The binder, a nanobody, covers a stretch of β-sheet and the neighbouring helices and loops on the protein component of ribonuclease P from a Bacillota bacterium. This surface mixes aromatic and aliphatic side chains with lysines and arginines. Every structure and effect described here is computed, and none is measured.

Target sequence: MKGYETLKKNWEFKETFSKGRSFFNKYFVLYVRPLSTKKGQLKVAFCVGKKLGCAVRRNKIKRQMRHAFLSFENQVKREVAVIVIARGKVEEIDFSLICASLRDLCVKAKLINA

Starting binder: QVQLQESGGGLVQAGGSLRLSCKASGIIVSEYLMTWYRQAPGKERELVALIFGEGNARTVDSVKGRFTISRDNVQNTVYLEMNNLKPEDTAVYYCNALDLLTMDEYWGQGTQVTVSS

Co-folded model of the target and the binder:
């Protein structure tokens, strides 16, 4: 059972990209925007750049990103919208490095205490 | 047809400065995630700096304080100001545009930056 909602609407994406803070490392870019609507709310979207492969491969990468995020999502600050974009060669690293890399961005963004 | 044209590269001595430009046509740079990448010989292409929206400019830690990304919406151009250049900054620098809603991506041809000691 995931503890977050999926960010779905175009205006939410545009708001998060334009007004959010951005952070990046070798594999991922993360945007974060405060939410003021509901207590405990966390909205998350996962995006994969088209250069990383065909639709089947991109969906596999998205699934890995979701599973990696779920492994630490209970530690993630609430009342935010988060968009994570795969831009690096994510298919060349194992799941544990994906987890570490995503967690690193959340720490950089002060969404998780180090 | 989308085109990204980089310019401003060249040979510079260590400690010097260059300003790279990426002039775009077929897109409006303020509507895209604009990114500078670089690729040194024998290395993978790496993200250096990105800009989207107002005040949302970021650089990788290794160039923080030395490189600044900016955007001129009237000229439809993105810049990378590079100061205190080091030999390890030697690379081909590429401009990239990403549509954050569709994930469509466009690349420039690159401009060579060479920093001599």
């Amino acid at each position: 059972m995931k503890g977050y909602e999926t960010l779905k609407k175009n205006w939410e994406f545009k708001e998060t990209f334009s007004k959010g803070r951005s952070f990046f490392n070798k594999y991922f870019v993360l945007y974060v925007r405060p939410l003021s609507t509901k207590k405990g709310q966390l909205k998350v979207a996962f995006c994969v750049g088209k250069k990383l492969g065909c639709a089947v491969r991109r969906n596999k990468i998205k699934r890995q990103m979701r599973h990696a995020f779920l492994s630490f999502e209970n530690q993630v600050k609430r009342e935010v919208a988060v968009i994570v974009i795969a831009r690096g060669k994510v298919e060349e690293i194992d799941f544990s490095l994906i987890c570490a890399s995503l967690r690193d961005l959340c720490v950089k963004a002060k969404l998780i205490n180090a | 047809q989308v085109q990204l044209q980089e310019s401003g590269g060249g040979l510079v001595q260590a400690g010097g400065s260059l300003r790279l430009s990426c002039k775009a046509s077929g897109i409006i740079v303020s509507e895209y995630l604009m990114t500078w990448y670089r690729q040194a010989p024998g290395k993978e292409r790496e993200l250096v700096a990105l800009i989207f929206g107002e005040g949302n400019a970021r650089t990788v830690d290794s160039v923080k304080g030395r490189f600044t990304i900016s955007r001129d919406n009237v000229q439809n151009t993105v810049y990378l100001e590079m100061n205190n250049l080091k030999p390890e900054d030697t690379a081909v620098y590429y401009c990239n545009a990403l549509d954050l809603l569709t994930m469509d991506e466009y690349w420039g041809q690159g401009t060579q930056v060479t920093v001599s000691s």

Numbering runs sequentially along each chain, without an antibody scheme. Changes are always in the binder, and each candidate is compared with the baseline, the best design so far.

## Candidate 1

Q: What follows from G to R at position 55 and T to S at position 102?

A: Computed binding goes down. In the baseline, G55 in CDR2 has no lasting contact, while T102 in CDR3 hydrogen-bonds through its backbone to the target's K50. Serine could keep that bond, but the candidate's placement is uncertain and the cause unclear.

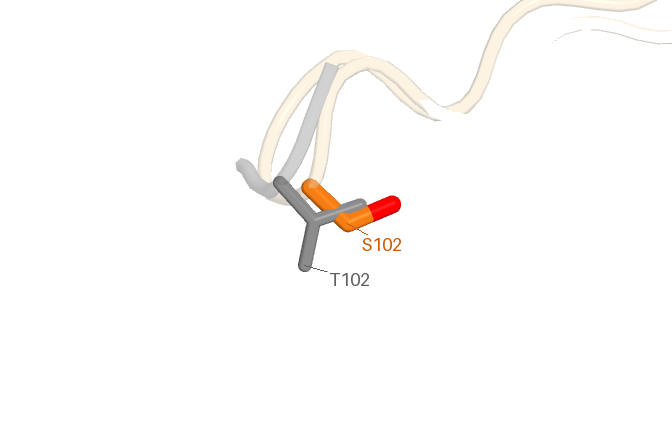
T to S at position 102, with the old side chain gray, the new one orange, and no target residue (otherwise blue) near enough to draw. Here and below, any dashes link polar atoms that lie close in one sampled model; the discussion ignores those that don't recur across predictions.

## Candidate 2

Q: How about L to F at position 50 and E to D at position 105?

A: Predicted binding is far worse, with no reliable pose. The binder's L50 rests on target F24 and V29, and its E105 forms salt bridges with target K51 and R87. Phenylalanine may crowd the first site, or the shorter aspartate may fall short at the second.

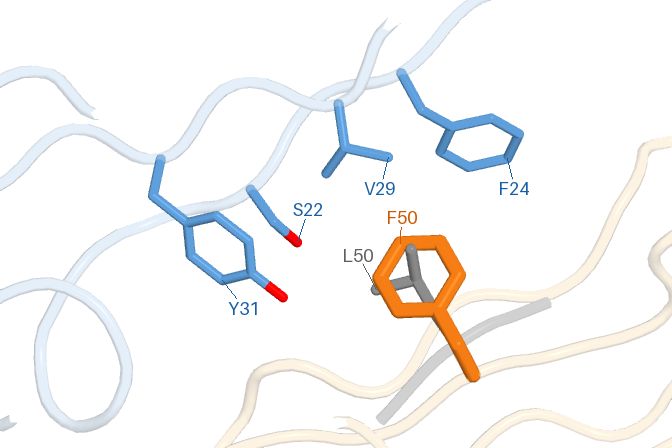
L to F at position 50, beside target S22, F24, V29 and Y31.

## Candidate 3

Q: And F to M at position 52 with M to L at position 103?

A: The calculation disfavors it. The binder's F52 lies against target F17 and S18, and its M103 along target residues 47 to 50 and I85. No dependable pose emerges, but losing a flat ring or a flexible, unbranched chain could spoil the fit.

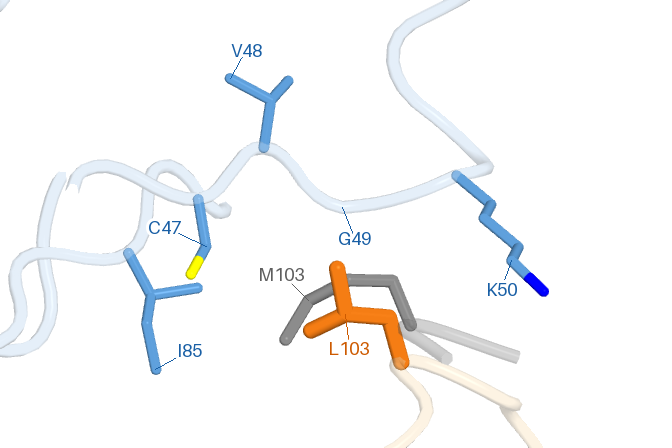
M to L at position 103, near target C47, V48, G49, K50 and I85.

## Candidate 4

Q: What of L to R at position 50 and F to V at position 52?

A: This comes out far behind in the prediction and cannot be placed confidently. Arginine brings charge to a greasy contact with target F24 and V29, and valine offers target F17 less surface. Either could hurt.

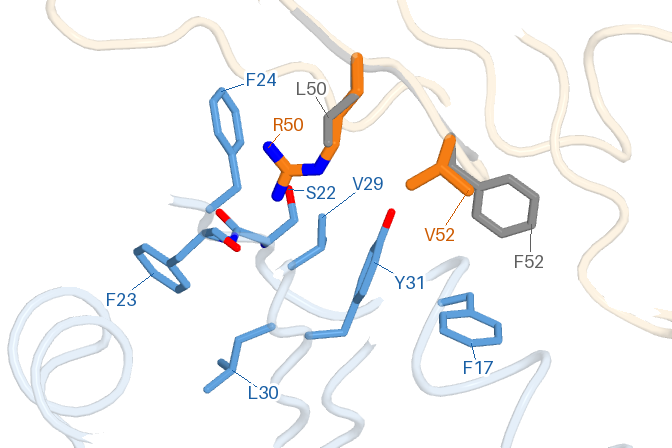
L to R at position 50 and F to V at position 52, overlaid on the earlier pose near target F17, F24 and V29.

## Candidate 5

Q: Where do F to L at position 52 and D to E at position 104 lead?

A: To an expected weaker binder, its pose unresolved. The ring against target F17 is gone again, and the acid that pairs with target K50 is longer, which may misalign that salt bridge.

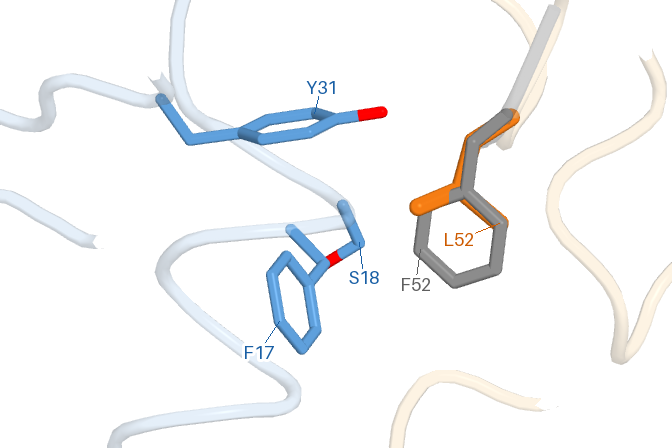
F to L at position 52, with target F17, S18 and Y31.

## Candidate 6

Q: What happens with L to Y at both positions 33 and 98?

A: Computed binding goes down sharply. L33 in CDR1 only grazes target Y31 and R87, while L98 in CDR3 leans on that arginine. Two large rings may overfill this space, though no trustworthy pose confirms it.

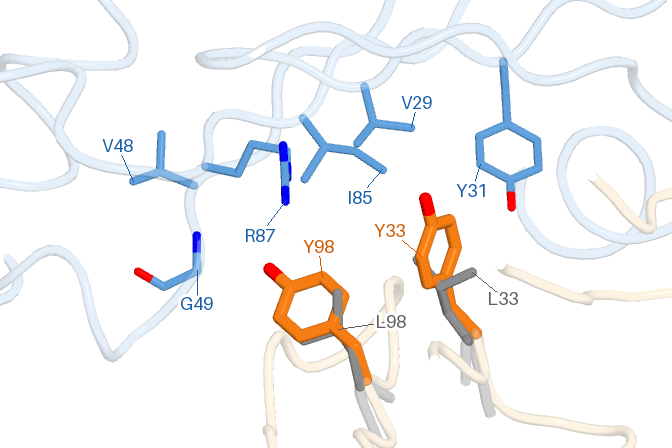
L to Y at positions 33 and 98, around target Y31, I85 and R87.

## Candidate 7

Q: What about L to E at position 33 and F to Y at position 52?

A: It is predicted to bind far better and becomes the baseline. Where leucine hardly touched, E33 hydrogen-bonds to target Y31 and forms a salt bridge with target R87. Y52 keeps a ring on target F17 and trades contact with S18 for Y31. Nearby, the binder's N56 settles against target R21 and S22 but loses its bond to F17's backbone. Matching an acid to the arginine plausibly helps, though the two changes cannot be separated.

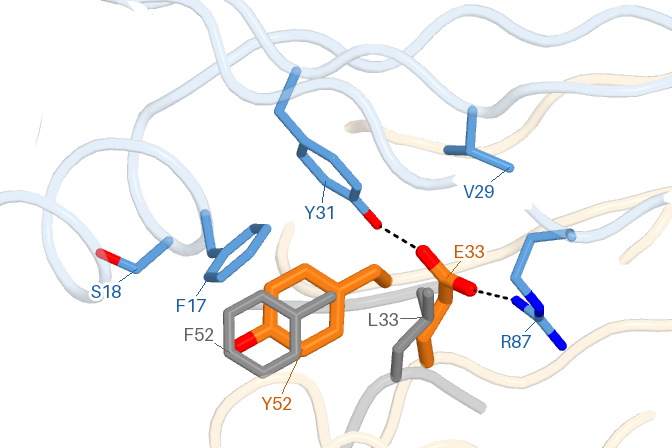
L to E at position 33 and F to Y at position 52, with target F17, Y31 and R87.

## Candidate 8

Q: Next, L to E at position 101 and T to A at position 102?

A: The candidate comes out ahead in the prediction, and both changes join the baseline. Leucine merely rested against target K14, whereas E101 forms a salt bridge with it. A102 keeps the backbone bond to target K50, which needs no particular side chain, and the binder's M103 adds another. Either change may contribute.

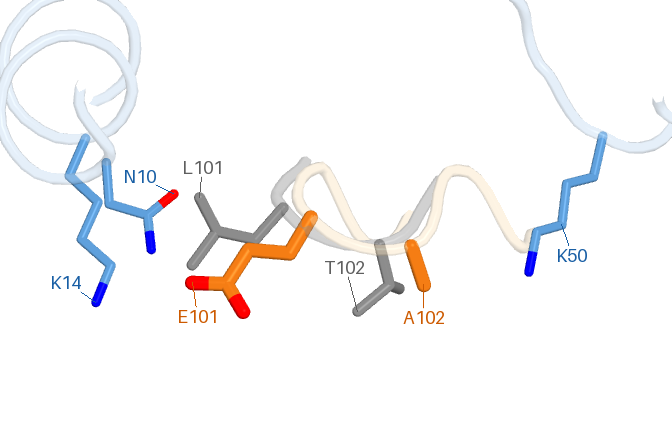
L to E at position 101 and T to A at position 102, near target N10, K14 and K50.

## Candidate 9

Q: What do G to R at position 55 and E to L at position 101 do?

A: Computed binding is about level, so the baseline stays. L101 swaps the salt bridge for packing on target K14 and F17, and R55 reaches target K19. The new contacts may offset the lost bridge, or the bridge may matter little.

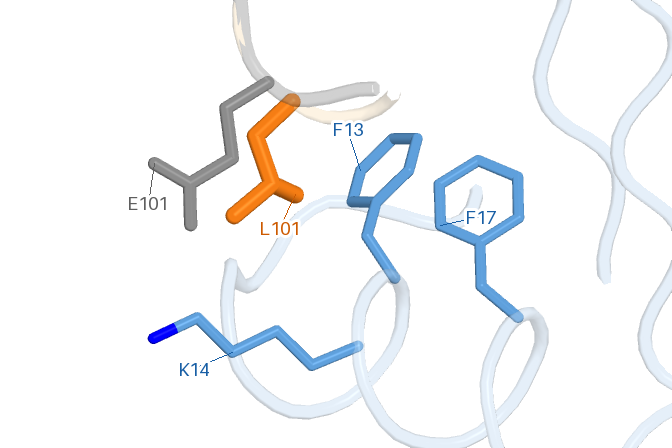
E to L at position 101, beside target F13, K14 and F17.

## Candidate 10

Q: And E to Y at both positions 101 and 105?

A: A weaker binder is expected. Y101 lies against target K14 and F17, and Y105 against target G49 and K51, with a backbone bond to the latter. Salt bridges to target K14 and R87 vanish, as does the one from binder D104 to target K50. The rings apparently cannot replace so much charge pairing.

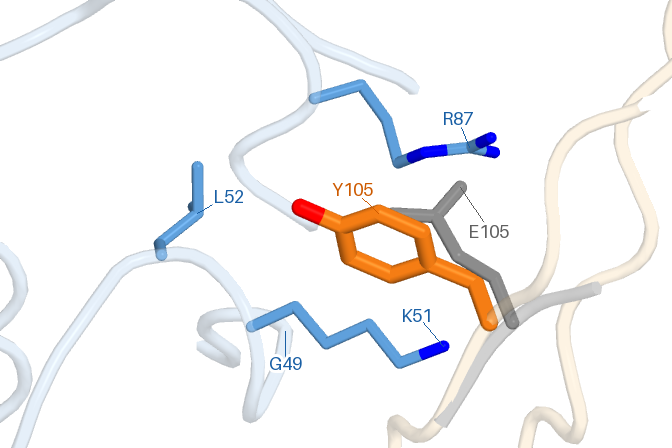
E to Y at position 105, with target G49, K51 and R87.

## Candidate 11

Q: How do L to V at position 50 and R to N at position 58 fare?

A: The calculation strongly disfavors them. Both shorter CDR2 side chains still touch target F24, and N58 retains the bond to the backbone of target S22. But V50 loses target V29 and N58 loses target F23, suggesting that reach matters here.

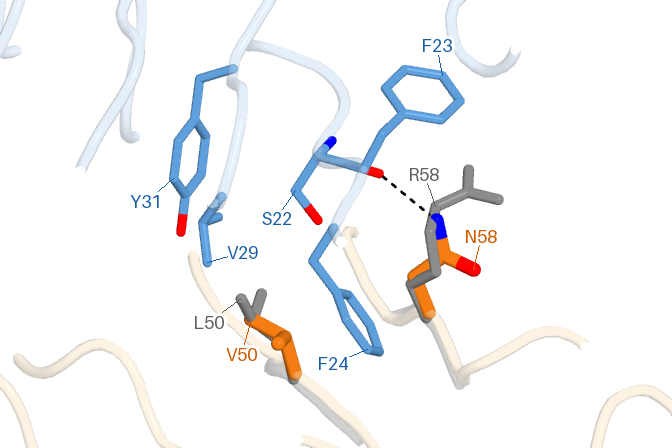
L to V at position 50 and R to N at position 58, facing target F23, F24 and V29.

## Candidate 12

Q: What comes of L to F at position 50 and Y to R at position 52?

A: Computed binding drops steeply, and the pose is uncertain. Phenylalanine may be too bulky for target F24 and V29, while arginine replaces the ring against target F17 and Y31 with a positive charge on an already basic surface.

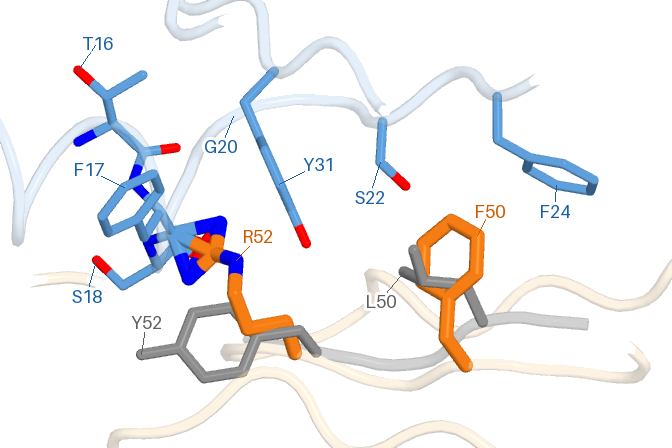
L to F at position 50 and Y to R at position 52, near target F17, F24 and Y31.

## Candidate 13

Q: What about G to S at position 53 and N to K at position 96?

A: It is predicted to bind much worse, without a credible pose. G53 in CDR2 just brushes target S18, and N96 in CDR3 hydrogen-bonds to target R87. Lysine could repel that arginine, and serine could strain the loop.

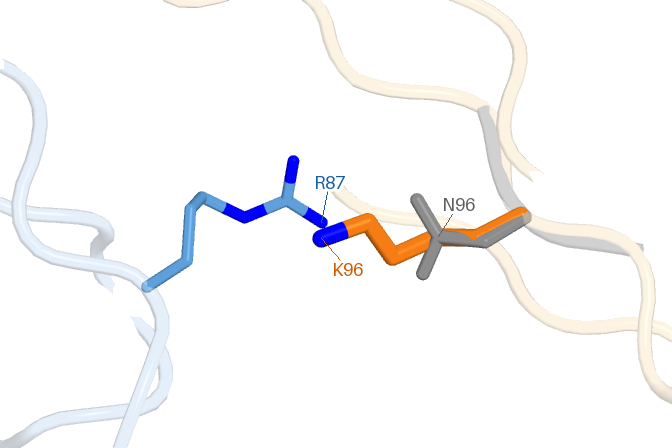
N to K at position 96, overlaid on the earlier pose beside target R87.

## Candidate 14

Q: And R to K at position 58 with L to D at position 98?

A: This falls far behind in the prediction, with no firm placement. Lysine lacks the broad, flat tip of the arginine that sits by target S22, F23 and F24. Aspartate could attract target R87, but gives up leucine's nonpolar contact with it.

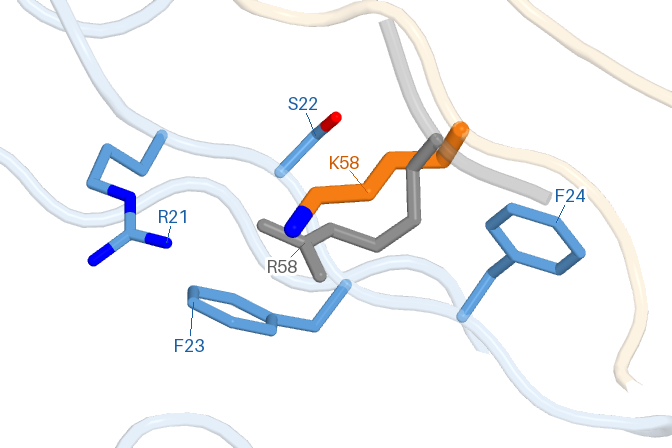
R to K at position 58, alongside target R21, S22, F23 and F24.

## Candidate 15

Q: Where do L to K at position 98 and M to L at position 103 leave us?

A: With a much weaker expected binder and a doubtful pose. Lysine would put like charge beside target R87, and branched leucine may fit target C47, V48, G49 and I85 less well than methionine.

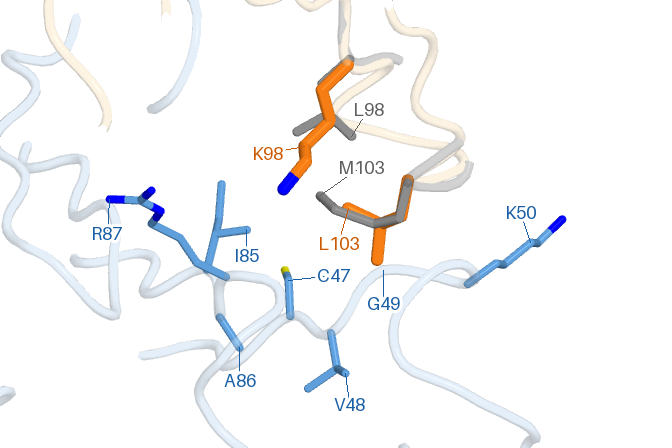
L to K at position 98 and M to L at position 103, near target C47, I85 and R87.

## Candidate 16

Q: What follows from N to L at position 56 and N to D at position 96?

A: Computed binding goes down. D96 turns a hydrogen bond with target R87 into a salt bridge, but L56 loses asparagine's hydrogen bonds to target G20 and S22 and keeps no stable contact. That loss probably outweighs any gain.

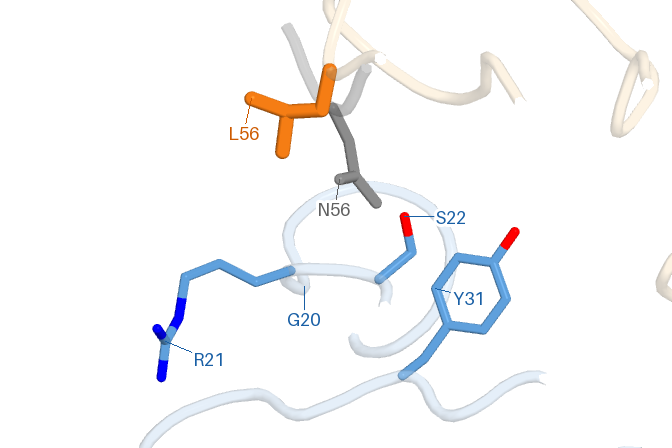
N to L at position 56, by target G20, R21 and S22.

## Candidate 17

Q: How about R to K at position 58 and L to Y at position 100?

A: The pair is heavily disfavored by the calculation. K58 loses the bond to target S22's backbone and the contact with F23, and its charge sits near target R21. Y100 keeps target F17 and adds I85, but the binder's D61 loses its salt bridge to target K108. The lysine is a plausible, unproven cause.

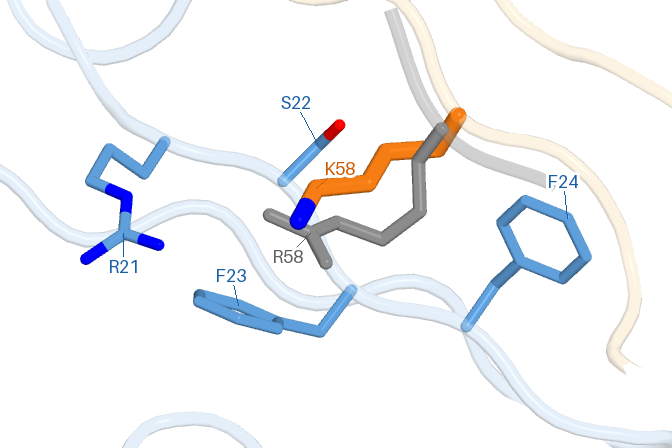
R to K at position 58, with target R21, S22, F23 and F24.

## What this target wants

The best design is candidate 8, predicted to bind far better than the start, with a confidently modelled interface. It carries L to E at position 33, F to Y at position 52, L to E at position 101 and T to A at position 102.

Final binder: QVQLQESGGGLVQAGGSLRLSCKASGIIVSEYEMTWYRQAPGKERELVALIYGEGNARTVDSVKGRFTISRDNVQNTVYLEMNNLKPEDTAVYYCNALDLEAMDEYWGQGTQVTVSS

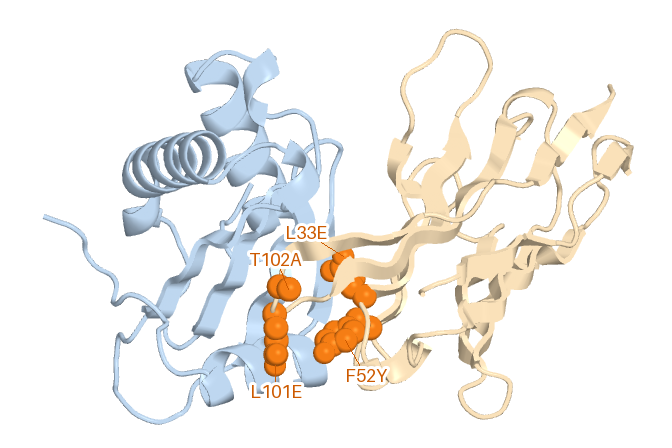
The final complex, with the target pale blue, the binder pale orange and the changed side chains as orange spheres.

Because changes always come in pairs, single-position preferences are inferences. The predictions favor surrounding the target's R87 with the binder's acidic E33 and E105, hydrogen-bonding Y37 and N96, and nonpolar L98. The binder's D104 pairs with target K50, and its E101 with target K14, although leucine at 101 does about as well alongside arginine at 55.

For packing, they favor leucine at 50 against target F24 and V29, an aromatic ring at 52 against target F17, and methionine at 103 along target residues 47 to 49 and I85. Asparagine at 56 and arginine at 58 hold the target's backbone around S22.

The calculation argues against lysine near target R87, resizing position 50, removing the ring at 52, replacing N56, R58 or M103, and trading both acids at 101 and 105 for rings.